# Fitting an antibody to an acidic, helical surface

A surface crowded with carboxylates is awkward to bind. Covering them strips away water, so a binder must offer charges or hydrogen bonds in return, while accommodating the basic and nonpolar side chains between them. That is the problem facing an antibody Fv at this mostly helical site on a bacterial 4a-hydroxytetrahydrobiopterin dehydratase.

Target sequence: MIMSAEEIQNELKNLPNWDNNEDRAIVREYKFSNYLDGIEFVKEVAAHAENVQHHPKITIDHTQVTISFTTVDQGGVTEKDFNAAKEVERLAEDVQ

Starting Fv: VH: QITLKESGPTLVKPTQTLTLTCTVSGFLVSERYVHWIRQPPGKALEWLGVIKHYDDKDYNAAFMSRLTITKDNSKNQVVLTMNNMDPVDTATYYCARLRKKQSTLTYWGQGTLVTVSS VL: DIQMTQSPSSLSASVGDRVTITCKASQDINERLAWYQQKPGKAPKLLIYDASSRYTGVPDRFSGSGYGTDFTFTISSLQPEDIATYFCQQNYIRPWTFGQGTKLEIK

Co-folded model of the target and the binder:
């Protein structure tokens, strides 16, 4: 179920480093000490995304990786996007 | 409380296969990386490899031809297998884990001595 | 692979002395350097990460500095319980590599 702007902001309190992108997506930028650590992070995120069949937009700019979640078939942000963001936070703990 | 413990100690003969089991508590091997490191007597530590969240692995190239790291999520264990052991492989073997966000090995097992001799 | 060259290989000092150990990386590793203490028969203990940050519970007599290739570890006032081997590790690029260690003894 698509979340309202207020619901998105309330859930973001539990993800303080994630931002609301115009109620269309939630997004975070991660920075790594070197390029290959960022690539390892992307591989971990990709493996999780494929396992749960919910894929983010991933942008790699040298040592900065941006992860963006939205629920495309519903046209907005859902609880699924927040659950995925929480897992991405956990995955980053061994690479960052 | 986070703990890691290596099986052993182990005596193997040259050419035999070493198998070590790291049993952990305080975290799930499905959710955290586990690293293997060894220390030959009186020598520097050597990083062997890591098993990641979804069974992907990264091995030190010096050992990758004979090294396999696997895990069993249901037993909360990580297993190191090293083929074709040689007396130079005699060392204390450790499993270890990072603390989050520092890429530094904070939690170490007590270590287990592996002796390779005829 | 990045070679870590540590000096001195052994050191003898008196309680209360300032002790300095250096570590040199064969290439730039930014601040991605850790210092460990290891006592005989025990696993290493992390003291310093990111070149200069003290790990939780580590006494403030232990410190580190450096960036790039040249790093220094200091014990400001040596205590009897500091007898150990100390070594550096780079965690910039895998395989992670370690210095050969400095054995510290009390006179």
């Amino acid at each position: 179920m698509i979340m309202s702007a207020e619901e998105i902001q309330n859930e973001l309190k539990n993800l303080p480093n994630w931002d609301n992108n115009e109620d269309r997506a939630i997004v975070r930028e991660y920075k790594f000490s070197n390029y290959l650590d960022g690539i390892e992070f992307v591989k971990e995120v990709a493996a999780h995304a494929e396992n749960v069949q919910h894929h983010p937009k991933i942008t790699i700019d040298h040592t900065q990786v941006t992860i963006s979640f939205t629920t495309v078939d519903q046209g907005g942000v859902t609880e699924k996007d927040f659950n995925a963001a929480k897992e991405v936070e956990r995955l980053a703990e061994d690479v960052q | 409380q986070i703990t890691l413990k290596e099986s052993g100690p182990t005596l193997v003969k040259p050419t035999q296969t070493l198998t070590l089991t790291c049993t952990v508590s305080g975290f799930l091997v499905s959710e955290r990386y586990v690293h293997w490191i060894r220390q030959p007597p009186g020598k520097a530590l050597e990083w062997l490899g890591v098993i990641k969240h979804y069974d992907d692995k990264d091995y030190n190239a010096a050992f990758m031809s004979r090294l396999t790291i696997t895990k069993d999520n249901s037993k909360n264990q990580v297993v190191l297998t090293m083929n074709n052991m040689d007396p130079v492989d005699t060392a204390t073997y450790y499993c270890a884990r990072l603390r989050k966000k520092q890429s530094t090995l904070t939690y170490w097992g007590q270590g287990t001595l592996v002796t390779v001799s005829s | 692979d990045i070679q870590m060259t540590q000096s001195p290989s052994s050191l003898s000092a008196s309680v209360g002395d300032r002790v300095t150990i250096t570590c040199k990386a064969s290439q730039d590793i930014n601040e991605r350097l850790a210092w460990y203490q290891q006592k005989p028969g025990k696993a290493p203990k992390l003291l310093i990460y990111d070149a200069s940050s003290r790990y939780t519970g580590v006494p403030d007599r232990f410190s580190g500095s450096g960036y790039g290739t040249d790093f220094t570890f200091t014990i400001s006032s040596l205590q009897p319980e500091d007898i150990a081997t100390y070594f550096c590790q780079q965690n910039y690029i895998r395989p992670w590599t370690f210095g050969q260690g400095t054995k510290l003894e009390i006179k």

All structures and binding outcomes here are computed predictions, not measurements. H: and L: mark the binder's heavy and light chains, and target residues have no prefix. Numbering runs sequentially along each chain, without an antibody scheme. Each variant makes one replacement in the baseline, the best design so far.

## H:p.His53Arg

Arginine at this CDR-H2 position ranks far lower than the starting design. H:His53 hydrogen-bonds to Glu44 and Asp94 and rests against Leu91, whereas the variant cannot be placed reliably. Arginine's charge should suit the acids, so its length may be the trouble.

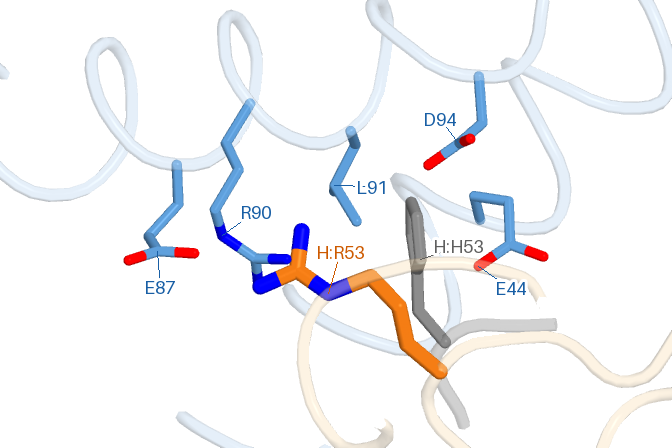
H:p.His53Arg overlaid on the baseline pose, with the old side chain gray, the new one orange, and target residues Glu44, Glu87, Arg90, Leu91 and Asp94 blue. Here and below, any dashes link polar atoms that lie close in one sampled model; the description keeps to bonds found in a majority of the models.

## H:p.Thr104Lys

This CDR-H3 replacement brings a predicted gain and becomes the baseline. Neither side chain contacts the target consistently, which suggests an indirect effect, perhaps through added positive charge. Elsewhere, salt bridges form from H:Arg97 to Asp94 and from H:Lys100 to Asp37, while the losses include H:Arg32's bridge to Asp94.

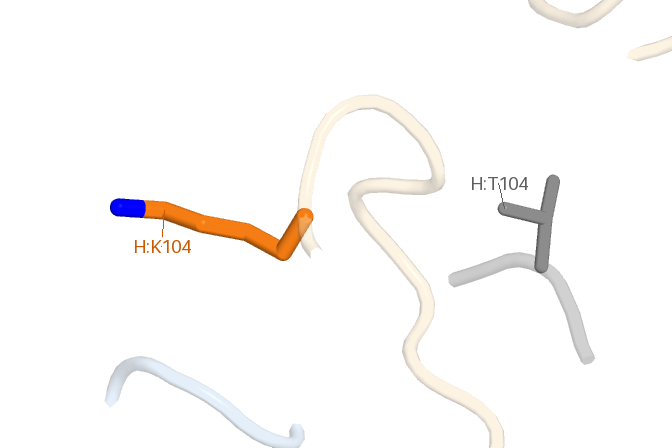
H:p.Thr104Lys, with the old binder overlaid on the new pose and no target residue near enough to draw.

## H:p.Arg32Gln

Predicted affinity decreases sharply with glutamine at this CDR-H1 position. A neutral amide cannot reproduce H:Arg32's salt bridge to Glu93, and the binding arrangement becomes uncertain.

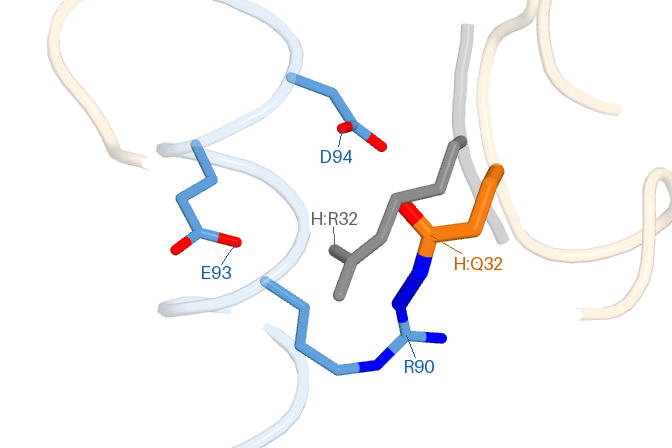
H:p.Arg32Gln with Arg90, Glu93 and Asp94.

## H:p.His53Gly

Glycine is strongly disfavored by the calculation. It removes the ring that meets Glu44, Leu91 and Asp94, and no dependable pose emerges. An unfilled space and a more flexible loop could both contribute.

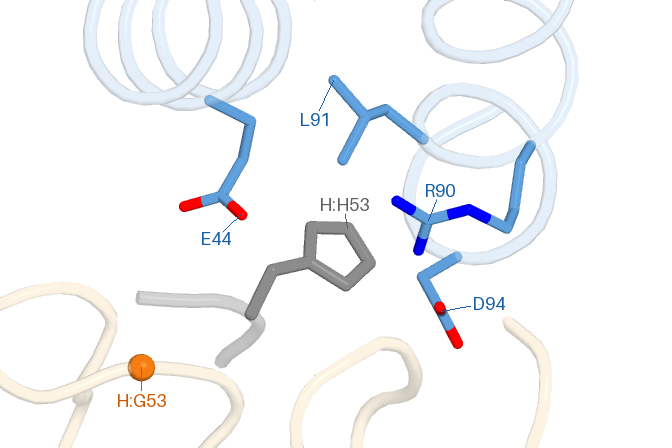
H:p.His53Gly overlaid on the baseline pose, with Glu44, Arg90, Leu91 and Asp94.

## H:p.Tyr54Leu

The leucine variant is predicted to bind far worse. In CDR-H2, H:Tyr54 lies along Ala47, His48 and Asn51 and hydrogen-bonds to His48. With leucine, the Fv sits differently and this position meets Lys31 instead. Hydrophobicity alone seems a poor substitute for a flat ring with a polar tip.

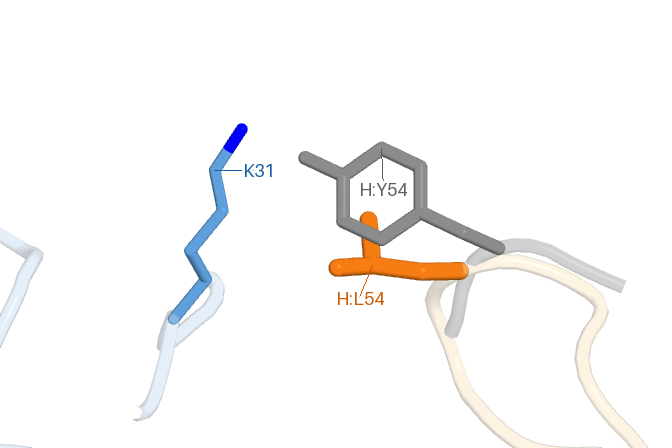
H:p.Tyr54Leu beside Lys31, with the old binder overlaid on the new pose.

## L:p.Arg94Lys

Lysine at this CDR-L3 position produces a large predicted loss. L:Arg94 forms a salt bridge with Glu40, but the lysine pairs with Glu93 in a changed pose. Since the charge is conserved, arginine's reach or its broad guanidinium group probably matters.

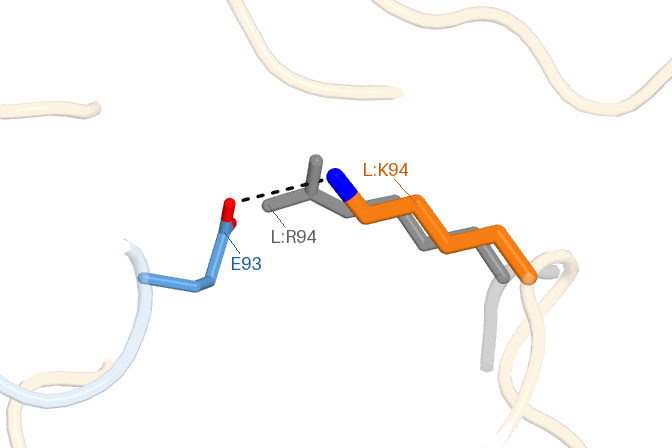
L:p.Arg94Lys beside Glu93, with the old binder overlaid on the new pose.

## H:p.His53Pro

Proline ranks higher and joins H:Lys104 in the baseline. It gives up the hydrogen bonds to Glu44 and Asp94 but stays against Leu91, and H:Arg32 gains a hydrogen bond to the Arg90 backbone. A compact ring may fill this space better than glycine or arginine does, and proline may also steady the loop.

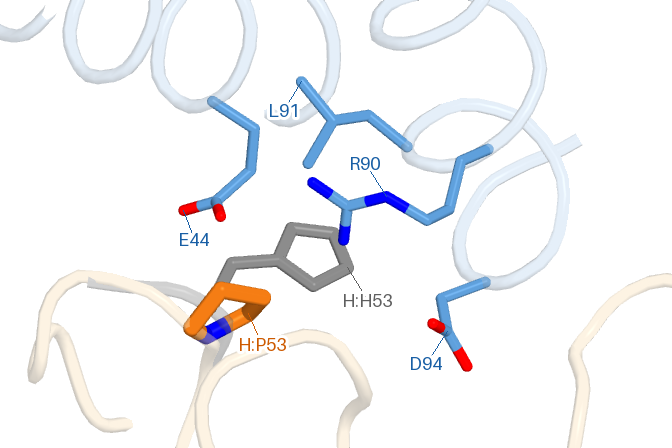
H:p.His53Pro with Glu44, Arg90, Leu91 and Asp94.

## H:p.Lys52Asn

With asparagine here in CDR-H2, predicted affinity decreases steeply. H:Lys52 makes a salt bridge to Glu40 and leans against Glu44, while the variant has no trustworthy placement. The short, neutral amide probably lacks both the reach and the charge for these acids.

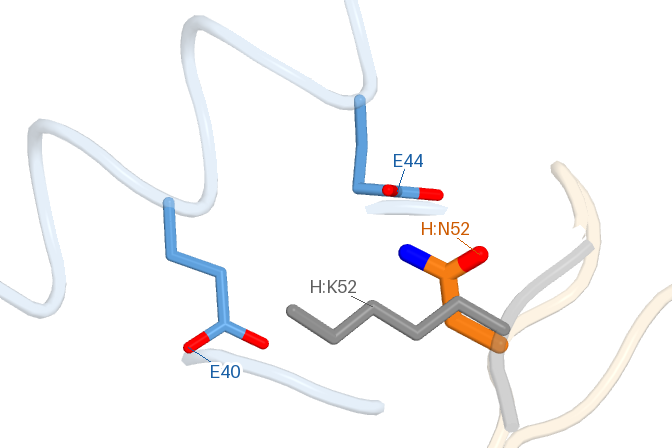
H:p.Lys52Asn overlaid on the baseline pose, with Glu40 and Glu44.

## H:p.Leu98Arg

This CDR-H3 variant ranks far lower. H:Leu98 only grazes Asp94, yet arginine leaves the model unsure how the partners meet. So light a contact does not explain the result; leucine may instead support the loop's shape.

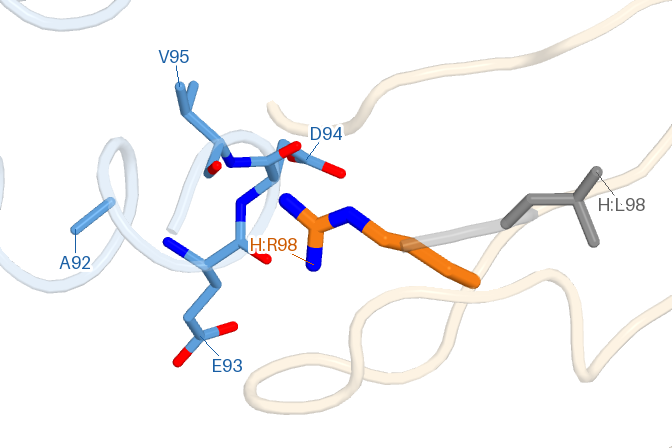
H:p.Leu98Arg overlaid on the baseline pose, with Ala92, Glu93, Asp94 and Val95.

## H:p.Arg32Lys

Lysine ranks about the same, so the baseline keeps arginine. The salt bridge to Glu93 survives, although the packing and hydrogen bond with Arg90 give way to a close approach of like charges. Set beside the glutamine result, this suggests that positive charge is the main requirement.

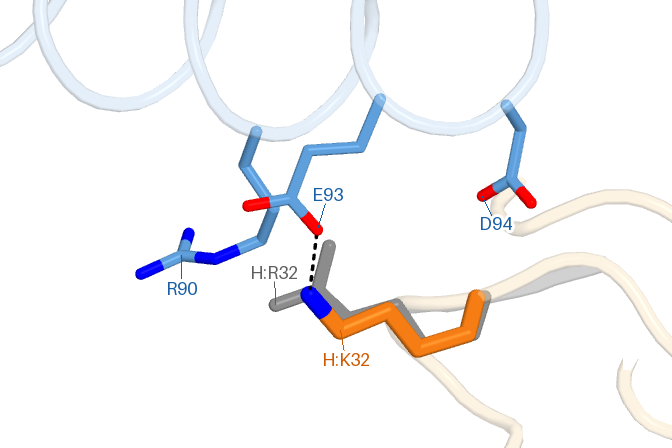
H:p.Arg32Lys with Arg90, Glu93 and Asp94.

## H:p.Pro53Lys

The calculation disfavors lysine in place of proline. It trades the Leu91 contact for a hydrogen bond to His48 and a salt bridge to Glu87. H:Arg32 also switches from Glu93 to Glu87 and loses its hydrogen bond to Arg90. The new polar contacts apparently do not repay the loss of a compact fit.

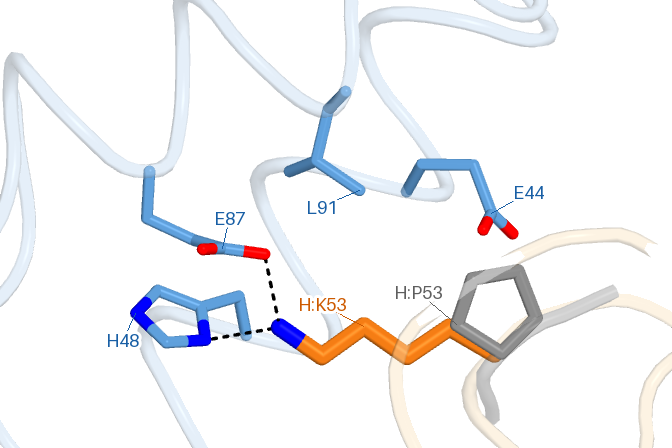
H:p.Pro53Lys with Glu44, His48, Glu87 and Leu91.

## H:p.Tyr54Asn

A large predicted loss follows this replacement. The variant yields no convincing complex, and asparagine is probably too small to cover Ala47, His48 and Asn51 as tyrosine does. Polarity alone serves no better than leucine's hydrophobicity.

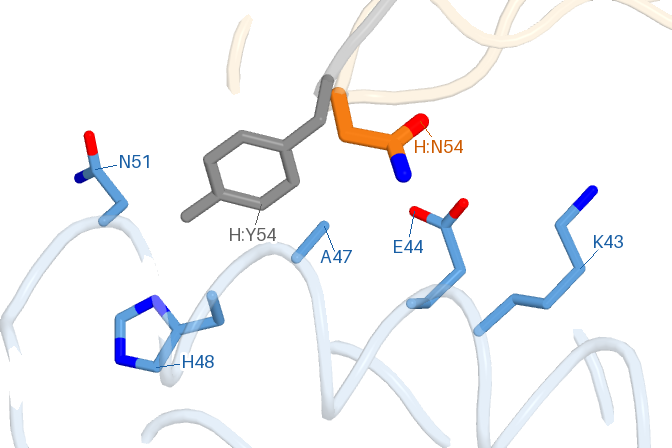
H:p.Tyr54Asn overlaid on the baseline pose, with Lys43, Glu44, Ala47, His48 and Asn51.

## H:p.Asp56Asn

Predicted affinity increases with this CDR-H2 replacement, which is carried forward. H:Asp56 forms a salt bridge with Lys43 but also sits near the negative Glu44. Asparagine stays in contact with Lys43 and hydrogen-bonds to Glu44. Turning a repulsion into a hydrogen bond appears to be worth more than the bridge.

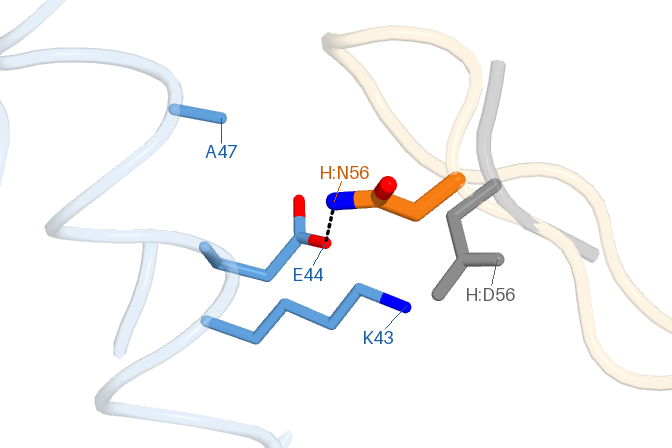
H:p.Asp56Asn with Lys43, Glu44 and Ala47.

## H:p.Arg32Asn

The asparagine variant is predicted to bind much worse. The Glu93 salt bridge disappears, contact with Arg90 becomes marginal, and neighboring H:Tyr33 loses its backbone hydrogen bond to Asp94. As with glutamine, the missing charge is a likely cause.

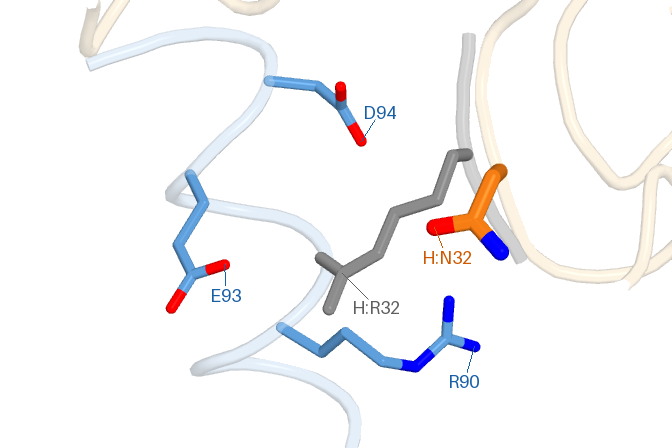
H:p.Arg32Asn with Arg90, Glu93 and Asp94.

## H:p.Tyr33Arg

Arginine at this CDR-H1 position ranks far below the baseline. H:Tyr33 lies against Glu40 and Asp94, with hydrogen bonds to both. Arginine still touches Asp94 and forms salt bridges to Glu40 and Glu44, and further bridges appear elsewhere. However, H:Asn56 loses its contacts with Lys43 and Glu44, and H:Lys52 fits less closely against Glu40. The ring's fit seems to outweigh the extra charge pairs.

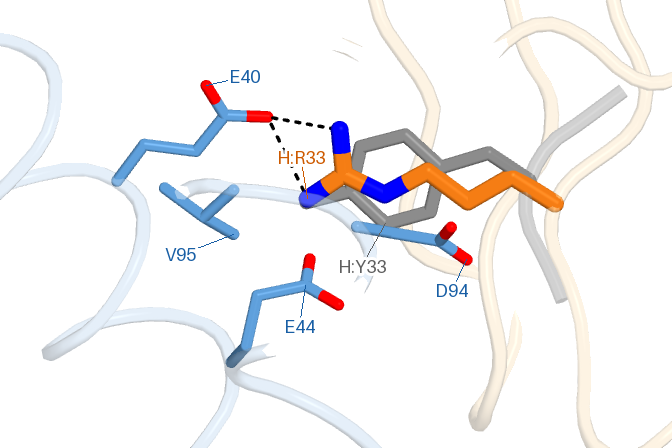
H:p.Tyr33Arg with Glu40, Glu44, Asp94 and Val95.

## H:p.Asn56Trp

Tryptophan gives a predicted loss. It lies against Lys43 and Glu44 but lacks asparagine's hydrogen bond to Glu44, and L:Tyr92 loses its packing with Asn34. Covering a carboxylate without bonding to it may be costly.

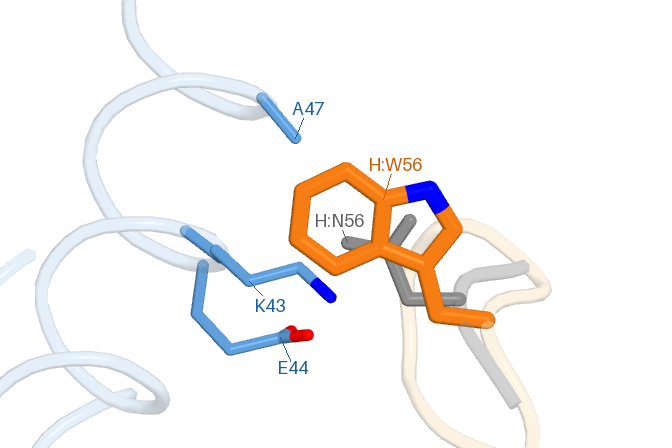
H:p.Asn56Trp with Lys43, Glu44 and Ala47.

## The final design: H:p.His53Pro, H:p.Asp56Asn and H:p.Thr104Lys

The best design overall carries these three replacements. It ranks far higher than the start, and its interface is predicted with confidence.

Final Fv: VH: QITLKESGPTLVKPTQTLTLTCTVSGFLVSERYVHWIRQPPGKALEWLGVIKPYDNKDYNAAFMSRLTITKDNSKNQVVLTMNNMDPVDTATYYCARLRKKQSKLTYWGQGTLVTVSS VL: DIQMTQSPSSLSASVGDRVTITCKASQDINERLAWYQQKPGKAPKLLIYDASSRYTGVPDRFSGSGYGTDFTFTISSLQPEDIATYFCQQNYIRPWTFGQGTKLEIK

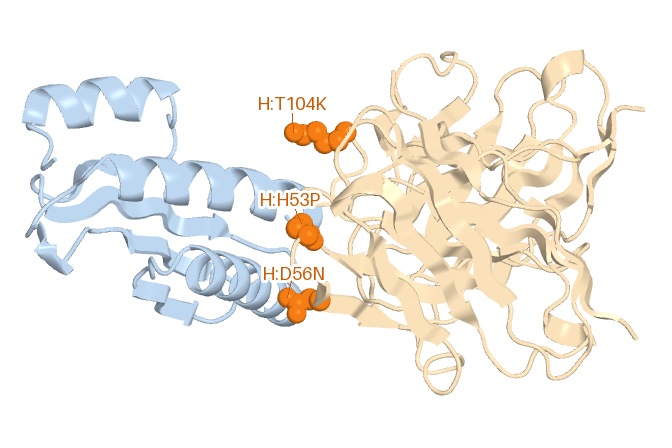
The whole final complex, with the target pale blue, the binder pale orange, and the side chains of H:Pro53, H:Asn56 and H:Lys104 as orange spheres.

## What this target wants from a binder

The predictions favor precisely placed positive charges: arginine or lysine at H:32 for Glu93, and both H:Lys52 and L:Arg94 for Glu40. H:Arg97 and H:Lys100 pair with Asp94 and Asp37, though no variant tests them, and H:Lys104 seems to help indirectly.

Shape appears just as important. The calculation prefers tyrosine at H:33 against Glu40 and Asp94, tyrosine at H:54 along Ala47, His48 and Asn51, and a compact proline at H:53 beside Leu91. At H:56, where Lys43 and Glu44 present opposite charges, it favors a small, neutral hydrogen-bond donor.

The predictions argue against neutralizing H:32 or H:52, swapping L:Arg94 for lysine, giving up either tyrosine ring, or placing glycine at H:53 or tryptophan at H:56. Despite the target's acidity, they also disfavor the long basic side chains tried at H:33, H:53 and H:98.